Biochemist: Which surface of the target, a bacterial type II HicB family antitoxin, does this minibinder cover?

Structural biologist: A patch where strands and loops meet a helix, covered mainly by the binder's second helix. All structures and outcomes here are computed, not measured.

Biochemist: The target is: MIEYKGYMGVFEFDPERETFHGTVVNTNDVISFYGSSIKELRQEMRKSVEEYLAFCQEQGRSPEKPFSGKLILRTNPDLHRRVALEAARHRLSMNAYLQEVLEKAVAGG

The starting binder is: MSEEKEEKVLKTIKELREIAEKLEKEGRISPSFVIEAKNGLRYVESDGGKTPKQLSILEYFKEKIMKAKNQ

Here is the predicted structure of the unmutated complex.
Amino acid sequence: MIEYKGYMGVFEFDPERETFHGTVVNTNDVISFYGSSIKELRQEMRKSVEEYLAFCQEQGRSPEKPFSGKLILRTNPDLHRRVALEAARHRLSMNAYLQEVLEKAVAGG
Amino acid sequence: MSEEKEEKVLKTIKELREIAEKLEKEGRISPSFVIEAKNGLRYVESDGGKTPKQLSILEYFKEKIMKAKNQ
Repeated sequence: MIEYKGYMGVFEFDPERETFHGTVVNTNDVISFYGSSIKELRQEMRKSVEEYLAFCQEQGRSPEKPFSGKLILRTNPDLHRRVALEAARHRLSMNAYLQEVLEKAVAGG
Repeated sequence: MSEEKEEKVLKTIKELREIAEKLEKEGRISPSFVIEAKNGLRYVESDGGKTPKQLSILEYFKEKIMKAKNQ
């Protein structure tokens, strides 16, 4: 729902505390934030992620990366062949071709 | 909330941070919980625990940290 430095935050209203509680969903480490408005939640998420990054550095730990950029596509032999041929037609590696296609698709294009 | 009550909240936060860091170094709580506590206690500290929601967050971390200390 909200994002900072690749970390994805979701939040929901906690009626018992009458506030929103948010967490980062793409890490195993617990990074949480609180706020009474979406504007405050964005600010607090940023602060919480920065605290997490600083804590990791102090501990000599590598922070979890929210998205590595590495994907695994399992597909069928026919599609594999067709993508390879189309990439070659564009003078691209399969990886470069797929990245170009994916970028266009996620941009709404 | 009075200045005196706000100062008591801030003192409690400082104590909880120190306890949590010690417990983590002793292996009695996880680094992940320390991070969670840092995030929440910073939020309470930023407004001096002036609202019921901030006091509820403070009590949550106080309970969890003190439970871990007594184990």

Each trial changes the best binder so far, the reference. Binder I35 rests against target Y52 and F55. Is I35Y likely to make the binder stickier?

Structural biologist: No, it is predicted to be far less sticky, with no reliable placement. Tyrosine may be too bulky beside those rings.

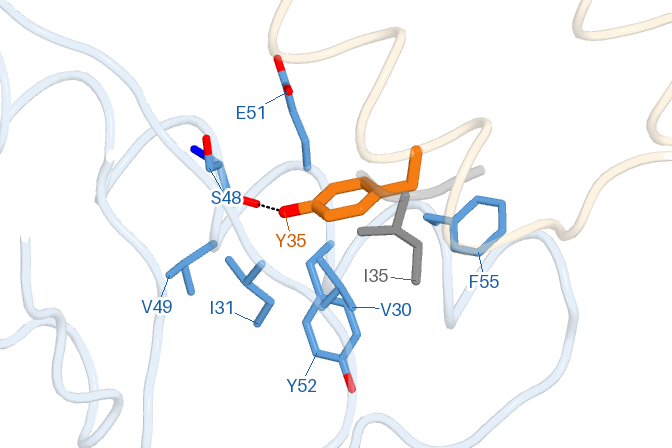
I35Y near target Y52 and F55, with the old side chain gray, the new one orange and target residues blue. These views use one predicted model apiece and draw its polar contacts as dashes; the description keeps to bonds found in a majority of the models.

Biochemist: Binder S32 hydrogen-bonds to the backbone of target V30. Does S32Y enhance binding?

Structural biologist: No, predicted binding is greatly diminished, and the pose is uncertain. Approaching that backbone probably requires a small side chain.

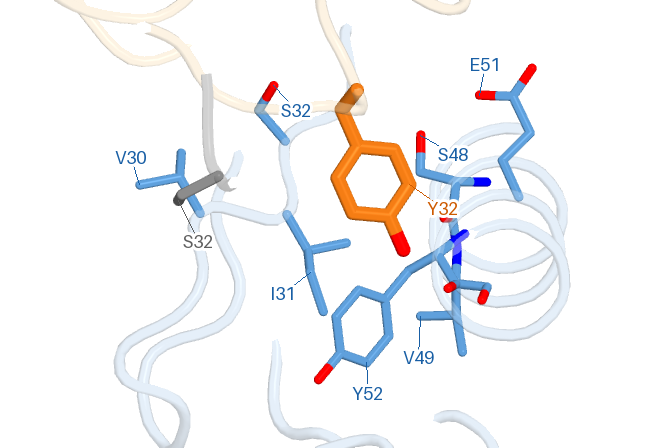
S32Y overlaid on the reference pose, near target V30 and I31.

Biochemist: Binder E36 lies against target V30. How does E36N compare with the reference?

Structural biologist: Its predicted affinity falls far short. No dependable pose emerges; asparagine may lack the reach or support the helix less well.

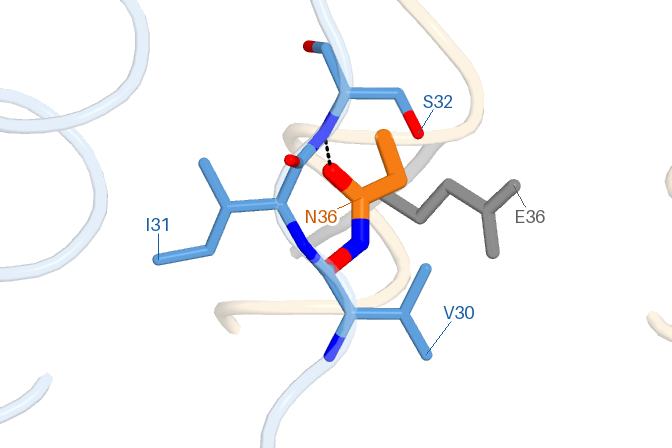
E36N near target V30, I31 and S32.

Biochemist: Binder E24 grazes target Q59, while binder Y43 contacts target Y34, G35 and E44 and hydrogen-bonds to E40. Is E24I with Y43D likely stickier?

Structural biologist: No, far less sticky in the prediction, with no settled placement. Losing the aromatic packing is a plausible cause, but the changes are not separated.

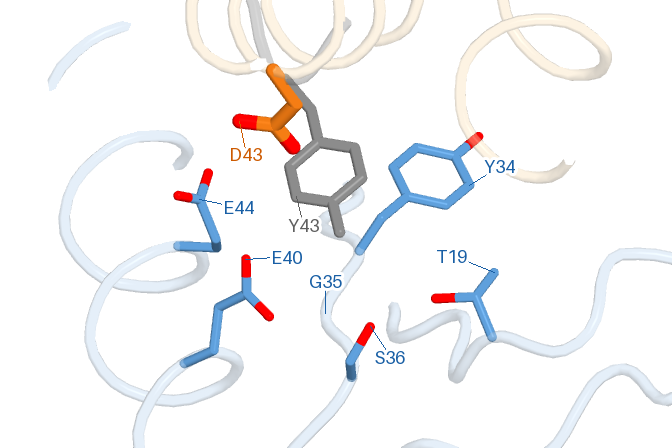
Y43D overlaid on the reference pose, near target Y34, G35, E40 and E44.

Biochemist: Binder N39 hydrogen-bonds to target E51 and the backbone of target S32 and S48. Does N39S enhance binding?

Structural biologist: No, predicted binding is diminished. The pose is unresolved, but serine is probably too short to bridge strand and helix.

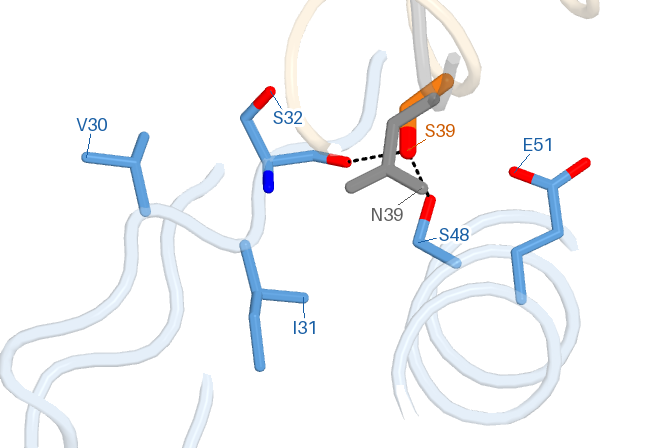
N39S near target S32, S48 and E51.

Biochemist: Back at binder I35, against target Y52 and F55, how does I35R compare?

Structural biologist: It falls far below the reference in predicted affinity, without a trustworthy pose. With tyrosine also losing, this site seems to prefer a compact hydrophobic residue.

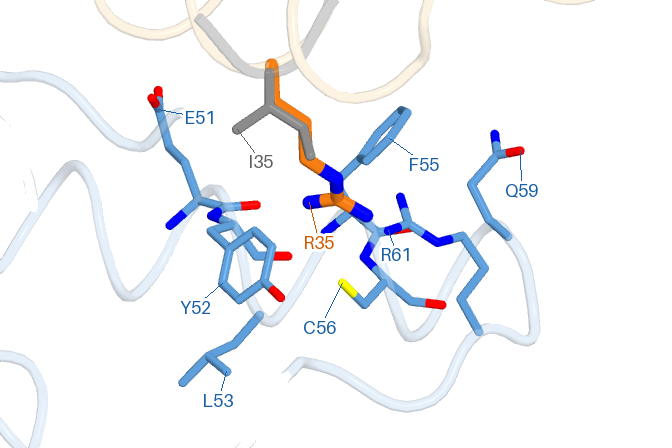
I35R overlaid on the reference pose, near target Y52, F55 and R61.

Biochemist: Binder P31 leans on target F55. Is P31Q likely to make it stickier?

Structural biologist: Yes, it is predicted to be stickier and becomes the reference. Glutamine keeps that contact and adds hydrogen bonds to target Q59 and R61, which proline cannot make and which probably explain the gain.

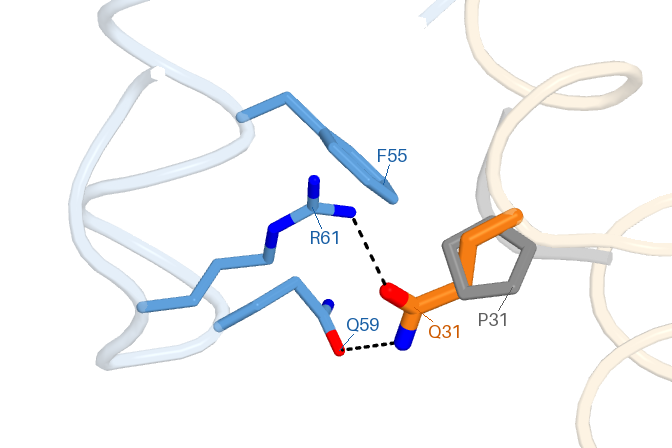
P31Q near target F55, Q59 and R61.

Biochemist: Binder R42 forms salt bridges with target E44 and E51, hydrogen-bonds to target S48 and lies against target K47. Does R42E enhance binding?

Structural biologist: No, computed binding drops sharply, and no clear pose remains. Charge reversal likely turns attraction to those glutamates into repulsion.

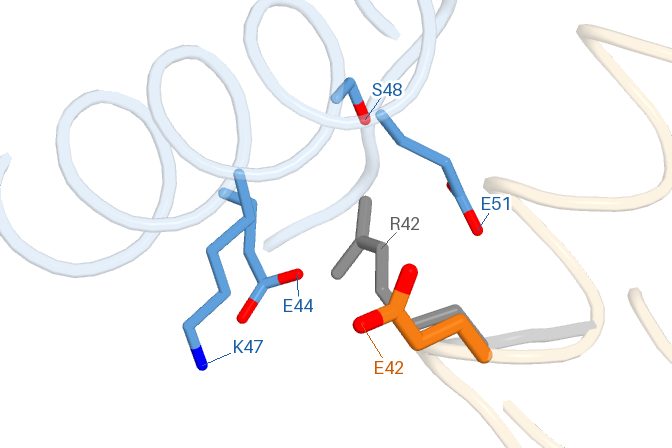
R42E overlaid on the reference pose, near target E44, K47, S48 and E51.

Biochemist: Binder V34 touches target F55, while binder D47 has no steady partner. How does V34M with D47K compare?

Structural biologist: The pair outperforms the reference in predicted affinity, and both carry forward. Methionine still touches target F55, and lysine forms a salt bridge with target E40. Either change, or both, could be responsible.

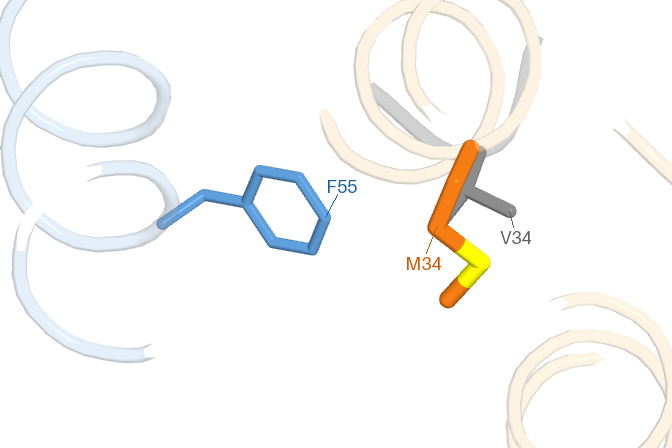
V34M beside target F55.

Biochemist: Is E36L, replacing the glutamate against target V30, likely stickier?

Structural biologist: No, it is expected to be much less sticky, and its placement is uncertain. A hydrophobic side chain apparently is not enough, even beside valine.

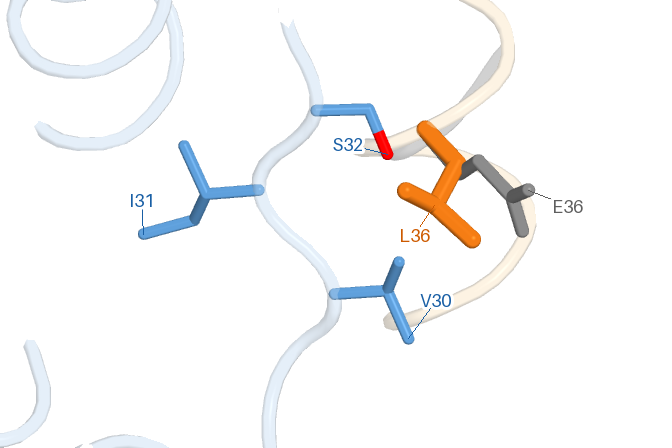
E36L overlaid on the reference pose, near target V30, I31 and S32.

Biochemist: Binder Q31 touches target F55 and hydrogen-bonds to target Q59 and R61. Does Q31I enhance binding?

Structural biologist: No, modelled binding is diminished. Isoleucine rests against target F55 and R61 but loses the hydrogen bonds, suggesting that they matter.

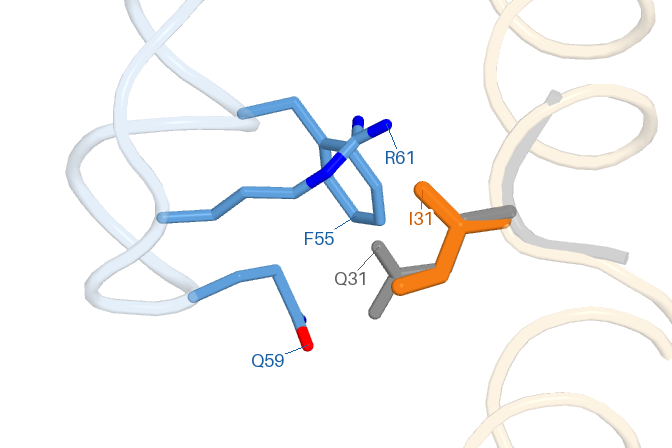
Q31I near target F55, Q59 and R61.

Biochemist: Binder M34 sits against target F55. How does M34F compare?

Structural biologist: Its predicted affinity falls short of the reference. The ring meets target F55, but binder Q31 loses its hydrogen bond to target Q59. Perhaps the rigid ring fits less easily than flexible methionine.

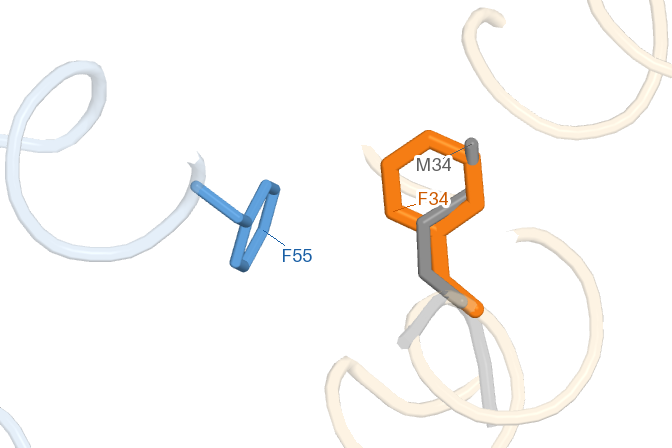
M34F beside target F55.

Biochemist: In the third helix, binder K53 lies against target R17. Is K53G likely stickier?

Structural biologist: Yes, it is predicted to be far stickier and becomes the reference. Glycine only brushes target R17, while binder S56 regains the packing and hydrogen bond it has with that arginine in the starting design. Removing lysine may relieve crowding and charge repulsion.

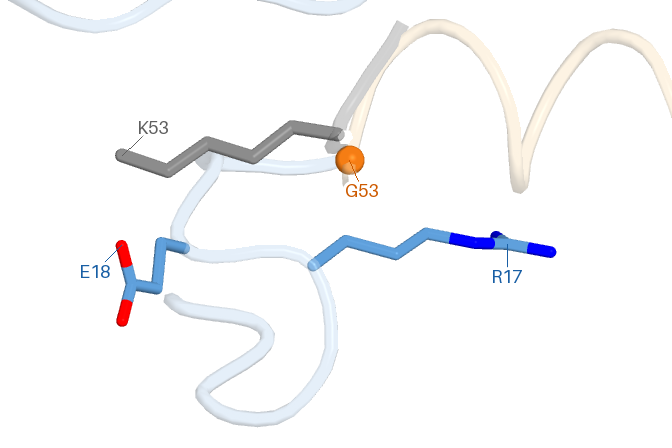
K53G near target R17 and E18.

Biochemist: Binder G40 hardly reaches target Y34. Does G40Y enhance binding?

Structural biologist: No, predicted binding is greatly diminished. Tyrosine contacts target H21, S32, F33 and Y34, hydrogen-bonding to H21 and S32. However, binder S32 loses its bond to target V30, binder I35 its packing against target D29, and binder N39 its packing against target S32. The ring probably wedges the surfaces apart.

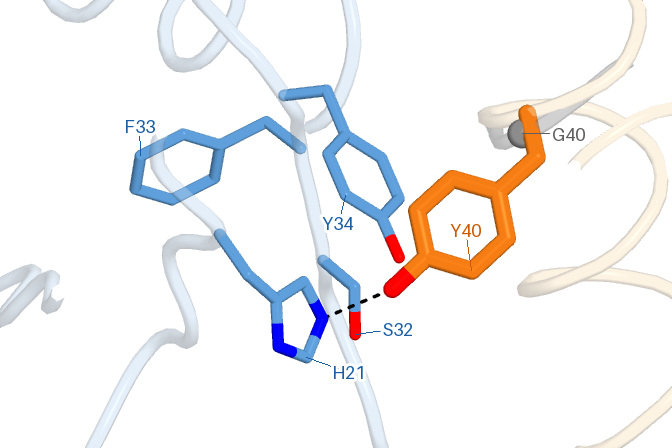
G40Y near target H21, S32, F33 and Y34.

Biochemist: Binder N39 links target S32, S48 and E51. How does N39Y compare?

Structural biologist: It falls far short in computed affinity. Tyrosine contacts those residues and target I31, but trades asparagine's hydrogen bonds for bonding to the target's V30 backbone. Binder Q31, S32 and I35 lose their respective links to target R61, V30 and D29, suggesting that the bulk displaces the helix.

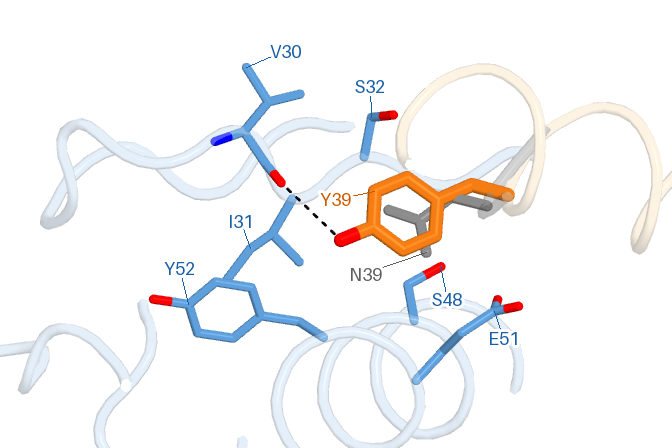
N39Y near target V30, I31, S32, S48 and E51.

Biochemist: Binder K47 forms a salt bridge with target E40. Is K47H likely stickier?

Structural biologist: No, predicted binding is about unchanged, so lysine stays. Histidine hydrogen-bonds to target E40, which may compensate for the salt bridge.

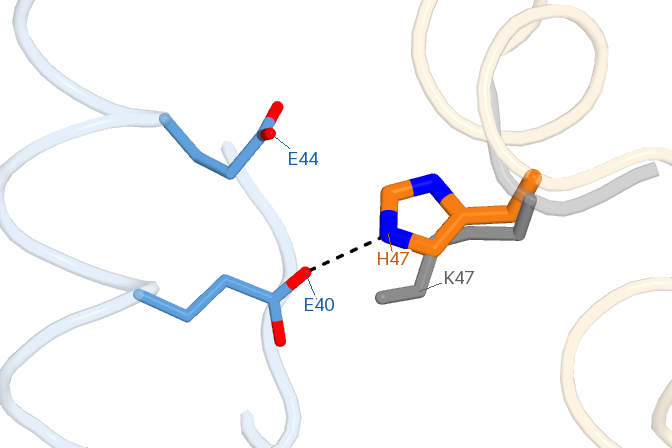
K47H near target E40 and E44.

Biochemist: Binder I13, in the first helix, has no lasting target contact. Does I13V enhance binding?

Structural biologist: No, modelled binding is essentially unaltered, and isoleucine stays. Valine makes no steady contact either, consistent with a mild change away from the interface.

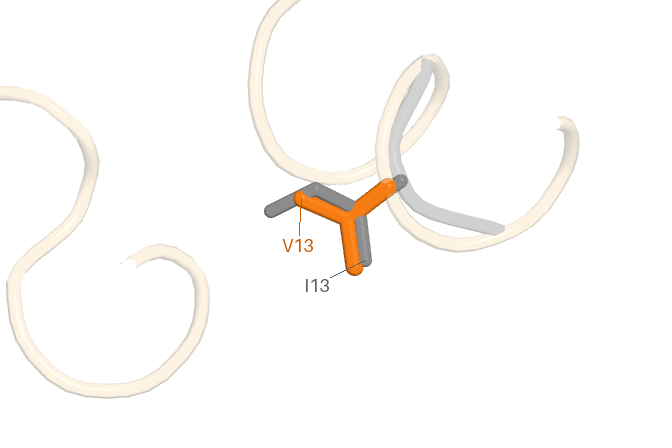
I13V, with no target residue close enough to draw.

Biochemist: Returning to binder E36, against target V30, how does E36K compare?

Structural biologist: It trails the reference badly in predicted affinity. Lysine still touches target V30, but binder S32 loses its hydrogen bond there. Glutamate may help position this stretch, though the contacts do not explain why every replacement costs so much.

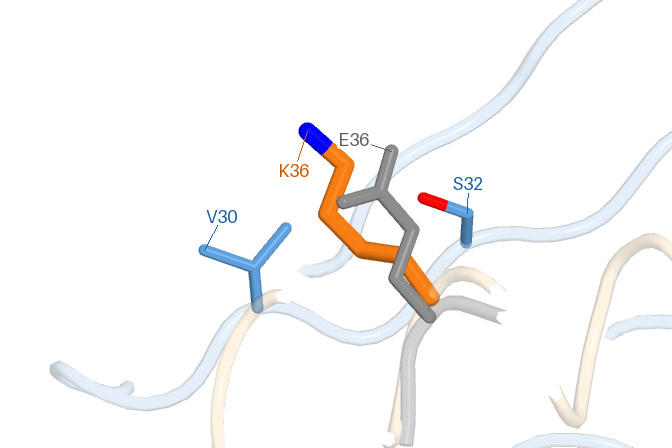
E36K near target V30 and S32.

Biochemist: Binder Q31 engages target F55, Q59 and R61, and binder K38 lies along target E51 and F55. Is Q31E with K38N likely stickier?

Structural biologist: No, it is predicted to be far less sticky. Glutamate keeps target F55 and forms a salt bridge with R61, but loses Q59; asparagine retains only target E51. Binder S32 and I35 also lose their links to target V30 and D29. These losses may outweigh the salt bridge, but neither change can be singled out.

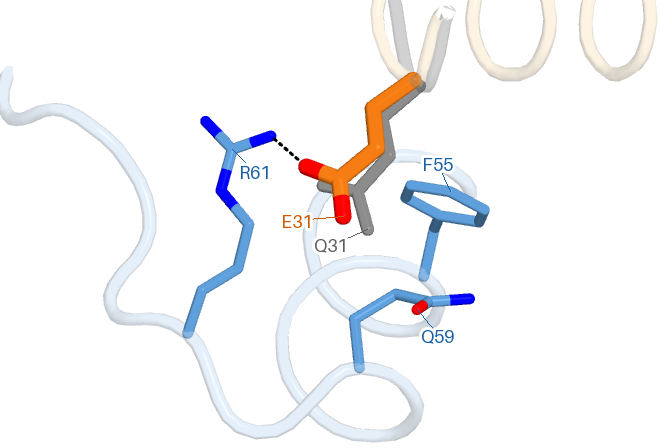
Q31E near target F55, Q59 and R61.

Biochemist: Which design ranks highest overall?

Structural biologist: The one carrying P31Q, V34M, D47K and K53G, with a confidently modelled interface and far better predicted binding than the start.

Its sequence is: MSEEKEEKVLKTIKELREIAEKLEKEGRISQSFMIEAKNGLRYVESKGGKTPGQLSILEYFKEKIMKAKNQ

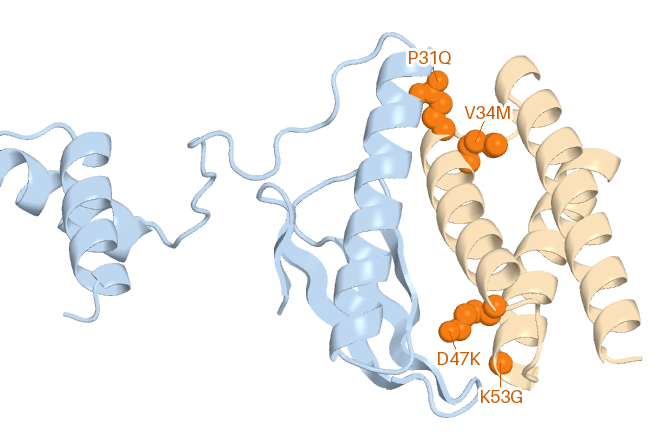
The final complex, target pale blue and binder pale orange, with side chains that differ from the start as orange spheres.

Biochemist: What does this target want from a binder?

Structural biologist: The predictions favor a closely fitting second helix. Around target F55, they prefer compact, hydrophobic isoleucine at binder position 35, methionine over phenylalanine at 34, and glutamine at 31 to reach target Q59 and R61. In the middle, binder S32 and N39 supply small polar groups for the target's backbone, alongside glutamate at 36 and glycine at 40.

The target's acidic helix suits arginine at binder position 42, with lysine or histidine at 47. Binder Y43 and K38 look worth keeping for their packing, although they are replaced only in paired changes. Near target R17, glycine is favored over lysine at binder position 53, apparently letting binder S56 engage.

The predictions disfavor bulky rings at binder positions 32, 35, 39 and 40, arginine at 35, and charge reversal at 36 or 42. New contacts seem a poor trade when they disrupt the hydrogen bonds to the target's backbone.